Designing an antibody Fv against a Bacteroidota antibiotic biosynthesis monooxygenase

This site poses a problem of mixed charge. Acidic and basic side chains lie close together on a mostly helical surface, with a few hydrophobic residues among them. A binder that covers charged groups displaces their water, so it has to offer suitable partners in return. The target is an antibiotic biosynthesis monooxygenase from Bacteroidota, possibly a single domain of it, and the binder is an antibody Fv. All structures and changes in binding described here come from computation, and none has been measured.

Target sequence: MDIFVKTITENMENKYLLHGRLTAKPGHKEVLADILIQASQLVSTAKGCKLYTVSHDKDDANSVYVTEIWENKDDHDNSLKVEGVRELIMKAMPILDGQPTKGQELEILGGTGI

Starting design: VH: QVQLVQSGAELKKPGSSVKVSCKASGYTFTDYYMNWVKQAPGQGLEWIGRIDPYDGDTHYNQDFKDKATLTVDKSTNTAYMELSSLRSEDTAVYYCARSSLGALADWGQGTLVTVSS VL: DIQMTQSPSTLSASVGDRVTITCKASENVRRLLSWYQQKPGKAPKLLIYGANRLQTGVPSRFSGSGSGTDFTLTISSLQPDDFATYYCGQDKSKPRTFGQGTKVEVK

A model of the two together, with the target as the first chain:
Amino acid sequence: MDIFVKTITENMENKYLLHGRLTAKPGHKEVLADILIQASQLVSTAKGCKLYTVSHDKDDANSVYVTEIWENKDDHDNSLKVEGVRELIMKAMPILDGQPTKGQELEILGGTGI
Amino acid sequence: QVQLVQSGAELKKPGSSVKVSCKASGYTFTDYYMNWVKQAPGQGLEWIGRIDPYDGDTHYNQDFKDKATLTVDKSTNTAYMELSSLRSEDTAVYYCARSSLGALADWGQGTLVTVSS
Amino acid sequence: DIQMTQSPSTLSASVGDRVTITCKASENVRRLLSWYQQKPGKAPKLLIYGANRLQTGVPSRFSGSGSGTDFTLTISSLQPDDFATYYCGQDKSKPRTFGQGTKVEVK
Repeated sequence: MDIFVKTITENMENKYLLHGRLTAKPGHKEVLADILIQASQLVSTAKGCKLYTVSHDKDDANSVYVTEIWENKDDHDNSLKVEGVRELIMKAMPILDGQPTKGQELEILGGTGI
Repeated sequence: QVQLVQSGAELKKPGSSVKVSCKASGYTFTDYYMNWVKQAPGQGLEWIGRIDPYDGDTHYNQDFKDKATLTVDKSTNTAYMELSSLRSEDTAVYYCARSSLGALADWGQGTLVTVSS
Repeated sequence: DIQMTQSPSTLSASVGDRVTITCKASENVRRLLSWYQQKPGKAPKLLIYGANRLQTGVPSRFSGSGSGTDFTLTISSLQPDDFATYYCGQDKSKPRTFGQGTKVEVK
């Protein structure tokens, strides 16, 4: 117990994870996914980007999921300055069904592939 | 329609400087990076650098760090590139180009700078 | 810096031919690859961005493919307006870098 807790504590500079769901207007899921895939490609050039995935649930007709891992939250927040990211956000907004919600913000405690 | 209109051709002596302008219209100037690209006679394309017109932040190709200075005037929607200590190797057509979606989507007509004694 | 190498340097073709031009990057650029067309005395014109995305106003006979380090520009049926020099450019890392160009000329 103490060794396990000590190991977690010694890794207190935890990476930042954001997981969100975006719902498209009916018939716009593929367009929304494409916009987010373009965003993932641009963001991959940003400082601190460790993972950016765009996913769907095959049983959900209109939702697209984004999972991001960053060295820290500041690097994520600075990624909005990446060339083309704001432009893609503006293209996505009209095709969303309702207001976008903030995703889950998580601190990574450990794992493999991070 | 996005338009980038550059200043006219320049004939310069070695050791002098030149300032090339690029006036933008048809879009919100501060929303997109402005890039500069060199093309020497009969040669390919070489990226010089870019400027964020929103806050003036710049990034230069290391090969041009001591040669080129990029600025903007937000009040006139105009980007500038100044080339210093001109040499014959600086003879080229210089383009401004607006970034969109990661690529150089819109280009000015080019400005020929000729450096000769 | 990421080096971009195009093949061939020059290509002779006739109207109606299928033309392919390749571009190799020295490092993985993911899909952040653009294609440009340039005619003598004119500025480059963006054709393809994001490896396979057609720029607005570009004819559908132009297409792009590839990811990582190997990319291809294809003209499905060459038209008289397509005789020009073509450049690839990577958009992943600074400095941006371009291939040396491929001149497509009349056979």

Numbering is sequential along each chain and follows no antibody scheme. H: and L: mark the binder's heavy and light chains, and target residues have no prefix. Each round applies its swaps to the baseline, the best design up to that point, and is compared with it.

In the starting model, H:Y33 hydrogen-bonds to the backbone of K81 and lies against the loop residue E83. That glutamate also takes a hydrogen bond from H:S99 and a salt bridge from L:R96. Helical E87 meets H:Y32, H:S100 and H:L101, the last of which also covers L88. On the light-chain side, L:R30 hydrogen-bonds to S44, while L:R53 pairs with D34 and rests on Q38.

Round 1. H:R50→M has a strongly positive predicted effect. The arginine, in CDR-H2, has no stable contact with the target, and the methionine only grazes E83. The larger changes appear nearby: H:D52 forms a salt bridge with K81, H:D57 settles against the same lysine, and the backbone of H:T30 hydrogen-bonds to R86. One plausible reading is that the arginine repels K81 or competes for the binder's own aspartates, and a neutral side chain frees them to face the target. The variant becomes the baseline.

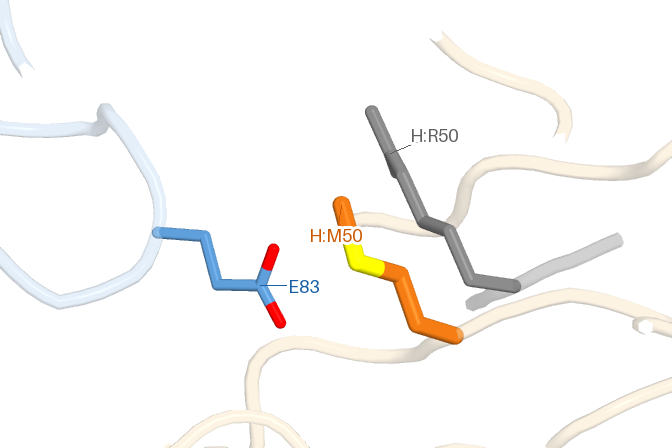
H:R50→M beside target E83, with the old side chain in gray, the new one in orange and the target in blue. Only one of the repeated predictions is pictured each time, with dashes for its possible hydrogen bonds; the discussion ignores those that don't recur across predictions.

Round 2. For H:Y54→L + H:L101→Y, the predicted effect is positive. In CDR-H2, the leucine lies against R86, which the tyrosine only brushed. In CDR-H3, the new tyrosine keeps the backbone hydrogen bond to E87 and the contact with L88, and extends to Q38 and K91. H:M50 also moves into closer contact with E83. Arginine and lysine have long hydrocarbon stems that suit a leucine or an aromatic ring, so either swap could contribute. Both are carried forward.

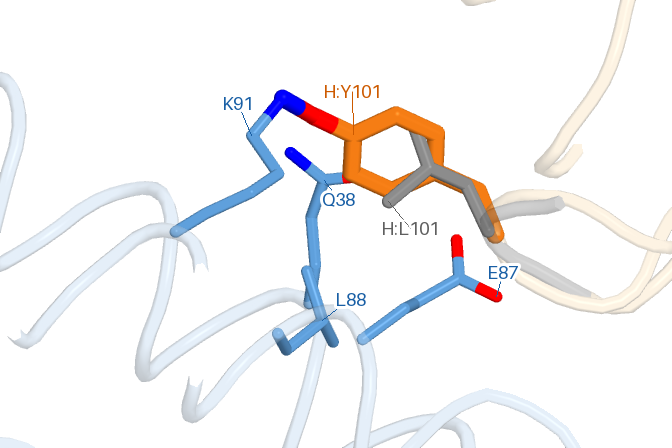
H:L101→Y with target Q38, E87, L88 and K91.

Round 3. H:D31→N + H:Y32→N gives a neutral predicted effect. At position 31 of CDR-H1, asparagine skims R86, E87 and M90 just as aspartate does. At position 32, the ring's contact with E87 is traded for a hydrogen bond, and elsewhere L:L32 loses its contact with Q41. The new bond may simply offset the lost packing. The baseline stays as it is.

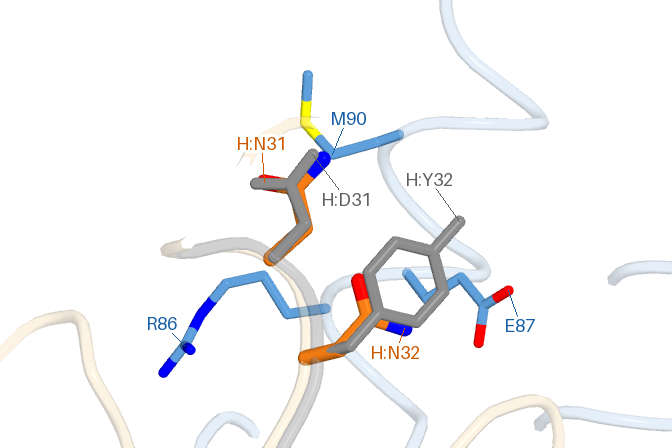
H:D31→N + H:Y32→N near target R86, E87 and M90.

Round 4. With H:D31→Q + H:A105→G, the predicted effect is again neutral. The longer glutamine rests on M90, where the aspartate makes only glancing contact. Position 105 in CDR-H3 has no lasting contact with the target as either alanine or glycine, and H:Y101 slips away from Q38. Neither swap is kept.

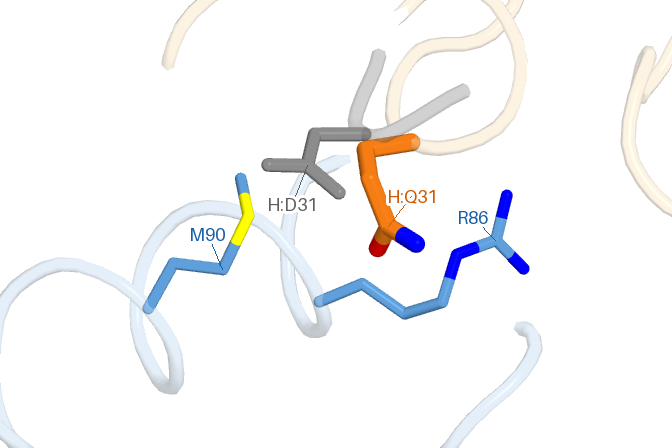
H:D31→Q with target R86 and M90.

Round 5. H:D31→Q alone has no appreciable predicted effect. The glutamine again reaches M90, so that contact does not depend on the glycine, but it brings no evident gain. Aspartate, asparagine and glutamine all appear acceptable here, which suggests that the charge at this position matters little. The baseline keeps H:D31.

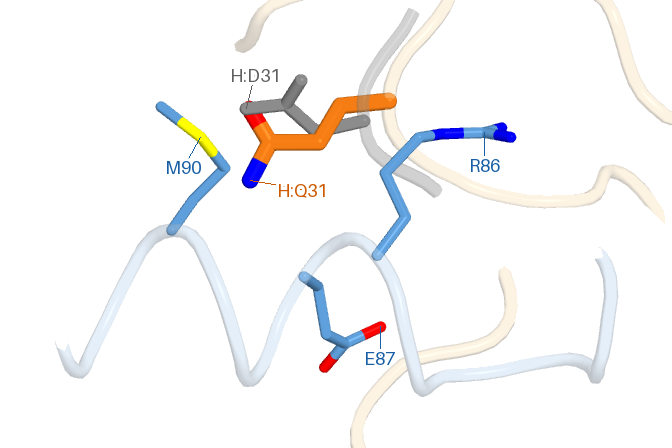
H:D31→Q with target R86, E87 and M90.

Round 6. The predicted effect of H:S100→H + H:A105→G is positive. The histidine gives up the serine's hydrogen bond to E87 and only just reaches that residue, while the glycine remains out of contact. Around them, however, H:S99 gains a hydrogen bond to E87, H:N35 gains one to E83, and H:D31 closes onto M90, although H:Y101 leaves Q38. These shifts suggest that CDR-H3 sits differently and lets its neighbours engage the glutamates. The glycine brought no evident gain in round 4, but the histidine is not tested alone, so the improvement belongs to the pair. Both enter the baseline.

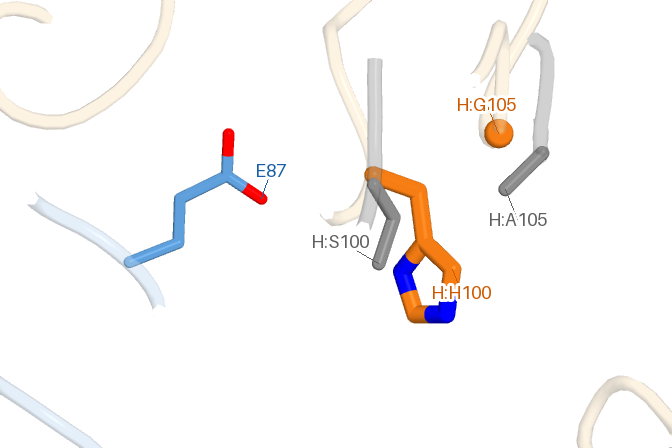
H:S100→H + H:A105→G with target E87.

Round 7. L:K92→L comes out neutral in predicted effect. This CDR-L3 residue lies against T45 as either lysine or leucine. The contact probably needs only a stretch of hydrocarbon, which both supply, and removing the charge makes little difference. The swap is not adopted.

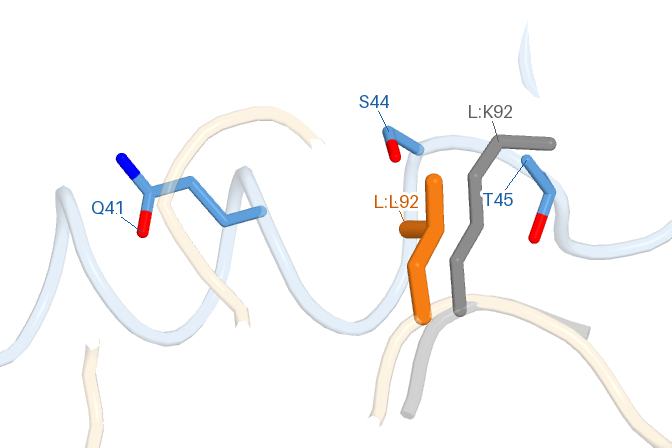
L:K92→L near target Q41, S44 and T45.

Round 8. For H:N35→F + L:R96→H, the predicted effect is negative. Both positions face E83. The phenylalanine in CDR-H1 replaces a hydrogen bond with nonpolar contact, and the histidine in CDR-L3 reduces a salt bridge to a hydrogen bond. H:S99 also loses its hold on E83. The carboxylate is probably left covered but with too little polar compensation, though the cost cannot be divided between the swaps. Both are discarded.

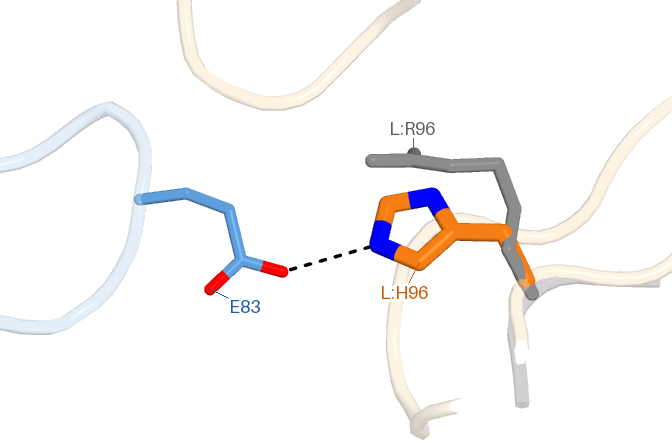
L:R96→H facing target E83.

Round 9. H:D57→E leaves the predicted effect neutral. The glutamate in CDR-H2 preserves the salt bridge with K81 but not the aspartate's close packing against it. A flexible lysine can presumably meet an acid of either length. The hydrogen bond from H:S99 to E83 also disappears, without evident cost. The baseline retains the aspartate.

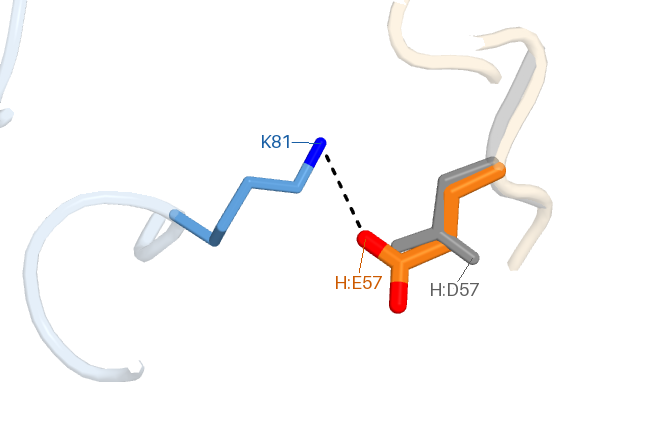
H:D57→E beside target K81.

Round 10. H:L54→Y restores the starting residue, and its predicted effect is negligible. The tyrosine once more only brushes R86, and H:S99 again loses its hydrogen bond to E83. The leucine's closer fit therefore seems worth little in this background. That points, indirectly, to H:L101→Y as the main contributor in round 2. H:L54 remains in the baseline.

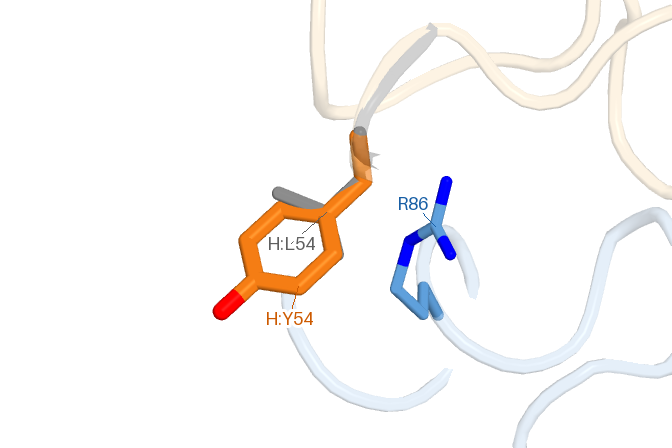
H:L54→Y beside target R86.

Round 11. H:Y32→R + H:S99→V has a strongly negative predicted effect. The arginine keeps contact with E87 and adds a salt bridge to it, which looks attractive in isolation. The valine in CDR-H3 still touches E83 but cannot make the serine's hydrogen bonds to E83 and E87, and H:D57 loosens against K81. A branched nonpolar group between carboxylates is a likely source of the penalty, although the arginine may contribute. The new salt bridge does not rescue the pair, and the baseline stands.

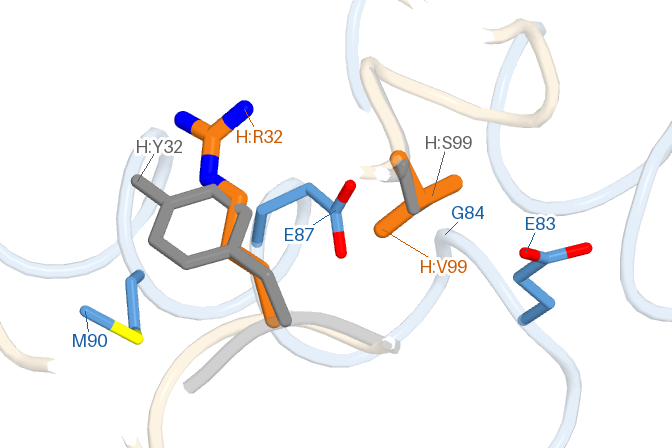
H:Y32→R + H:S99→V with target E83, G84, E87 and M90.

Round 12. With H:D31→P + H:S99→M, the predicted effect is sharply negative. The proline keeps the M90 contact and adds one with R86. The methionine lies against E83 without hydrogen-bonding to either glutamate. E83 also loses its hydrogen bond from H:N35 and its salt bridge with L:R96, and H:D57 no longer fits closely against K81. As in round 11, a larger nonpolar residue at position 99 accompanies a large loss, which suggests that this spot needs something small and polar. Proline could also strain CDR-H1, so the inference is not clean. Neither swap is retained.

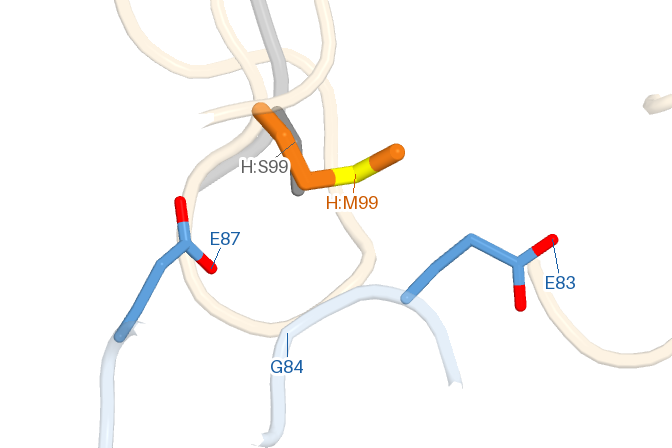
H:S99→M with target E83, G84 and E87.

Round 13. The predicted effect of H:D52→S + L:R53→T is strongly negative. In the baseline, H:D52 in CDR-H2 forms salt bridges with K81 and R86, while L:R53 in CDR-L2 pairs with D34 and lies along Q38. The variant yields no reliable bound structure, so its contacts cannot be described. Short neutral side chains cannot replace those charge pairs, and removing anchors from both chains at once may be too much. The baseline is unchanged.

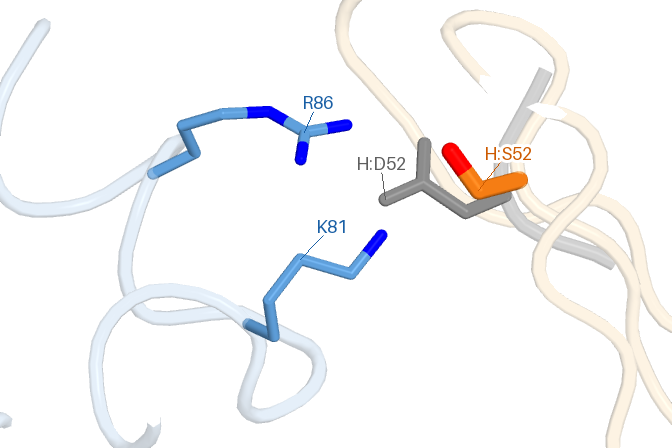
H:D52→S with target K81 and R86, the variant laid onto the earlier design's pose.

Round 14. H:D57→S + L:R96→L is also strongly negative in predicted effect. The swaps remove an acid that pairs with K81 and a base that pairs with E83, and again the complex cannot be modelled with confidence. The result agrees with round 8, where L:R96 is also replaced, but in neither round does it change alone. Both charged residues stay in the baseline.

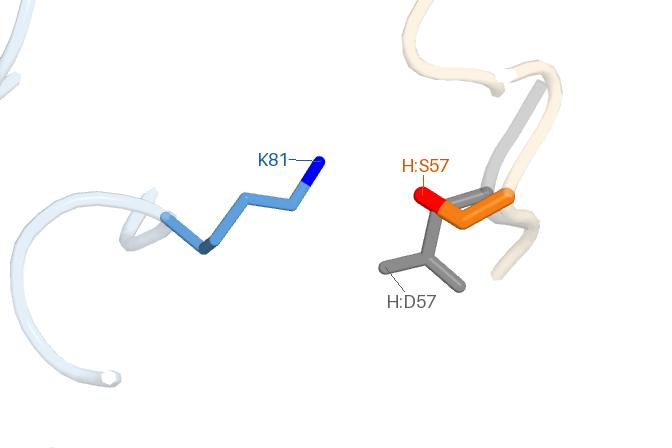
H:D57→S with target K81, the variant laid onto the earlier design's pose.

Round 15. H:Y33→F + H:Y101→F makes essentially no difference, for a neutral predicted effect. H:F33 still lies against E83 but, lacking a hydroxyl, loses the hydrogen bond to the K81 backbone. H:F101 keeps the backbone hydrogen bond to E87 and covers E87, L88 and K91 as the tyrosine does. The rings thus seem to matter more than their hydroxyls. H:D57 also lets go of K81 entirely without evident cost, which hints that L:R96 is the greater loss in round 14. The baseline keeps its tyrosines.

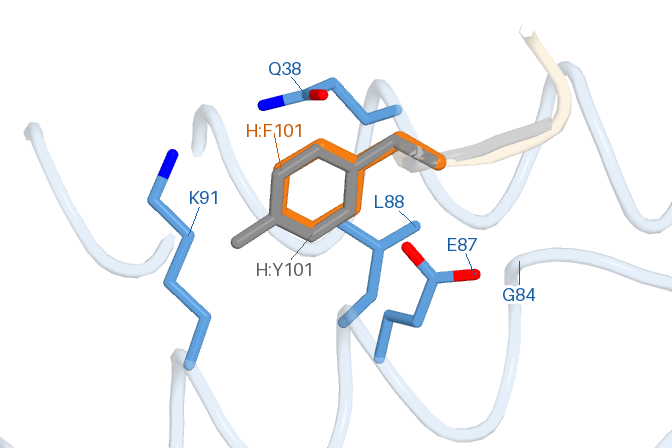
H:Y101→F with target Q38, G84, E87, L88 and K91.

Round 16. H:D52→Y produces a strongly negative predicted effect. The tyrosine hydrogen-bonds to R86, but the aspartate's salt bridges with K81 and R86 are gone. So are the backbone hydrogen bond from H:T30 to R86, the contact of H:L54 with R86 and the hydrogen bond from H:N35 to E83. This single swap isolates position 52. Together with round 13, it suggests that a compact negative charge is needed between these basic residues, and the ring's bulk may also displace its neighbours. The swap is rejected.

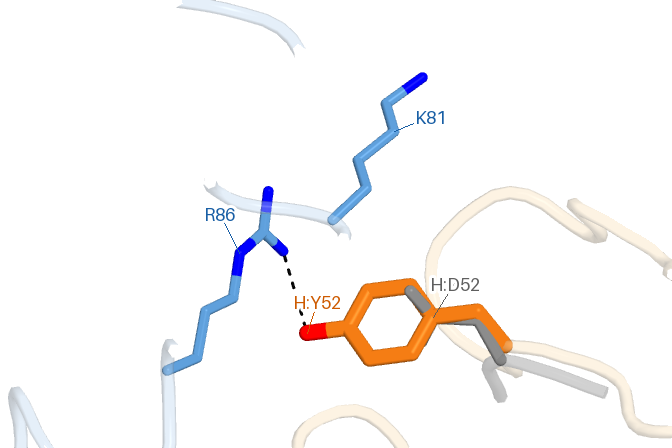
H:D52→Y with target K81 and R86.

The best design overall is the baseline set in round 6, carrying H:R50→M + H:Y54→L + H:S100→H + H:L101→Y + H:A105→G with an unchanged light chain. Its predicted binding is far better than that of the starting design, and its interface is modelled with confidence.

Final design: VH: QVQLVQSGAELKKPGSSVKVSCKASGYTFTDYYMNWVKQAPGQGLEWIGMIDPLDGDTHYNQDFKDKATLTVDKSTNTAYMELSSLRSEDTAVYYCARSHYGALGDWGQGTLVTVSS VL: DIQMTQSPSTLSASVGDRVTITCKASENVRRLLSWYQQKPGKAPKLLIYGANRLQTGVPSRFSGSGSGTDFTLTISSLQPDDFATYYCGQDKSKPRTFGQGTKVEVK

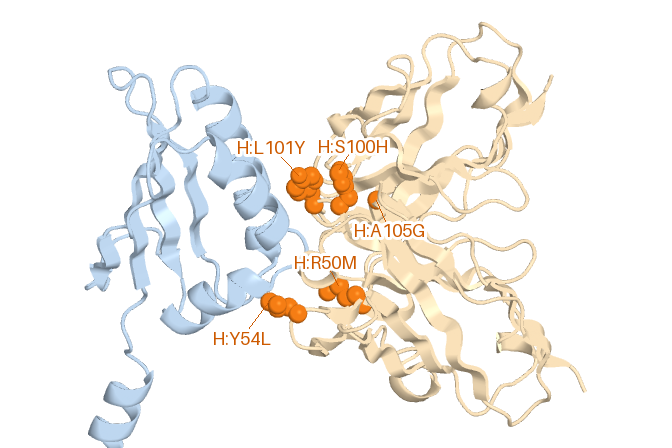
The whole final complex, with the target in pale blue, the binder in pale orange and the side chains that differ from the start as orange spheres.

For this target, the predictions favor a binder that matches each patch of charge locally. K81 and R86 call for acidic partners, most clearly aspartate at H:52. H:D55 and H:D57 also pair with K81 in the final model, and position 57 accepts glutamate. Nearby, neutral methionine at H:50 is strongly preferred to arginine. E83 and E87 appear to want hydrogen-bond donors and positive charge: a small polar H:S99 serving both, with H:N35, L:K94 and L:R96 around E83. Support for H:N35, H:S99 and L:R96 comes from paired swaps, as it does for L:R53 opposite D34, so their individual weights are uncertain.

The predictions also favor an aromatic ring at H:101 over L88 and K91, and the combination of H:H100 and H:G105. A ring with or without a hydroxyl serves at H:33, and H:31, H:54 and L:92 tolerate some variation. The changes to avoid are removing the acid at H:52, putting larger nonpolar residues at H:99, and stripping E83 of its polar partners, since a new contact elsewhere does not make up for those losses in these models.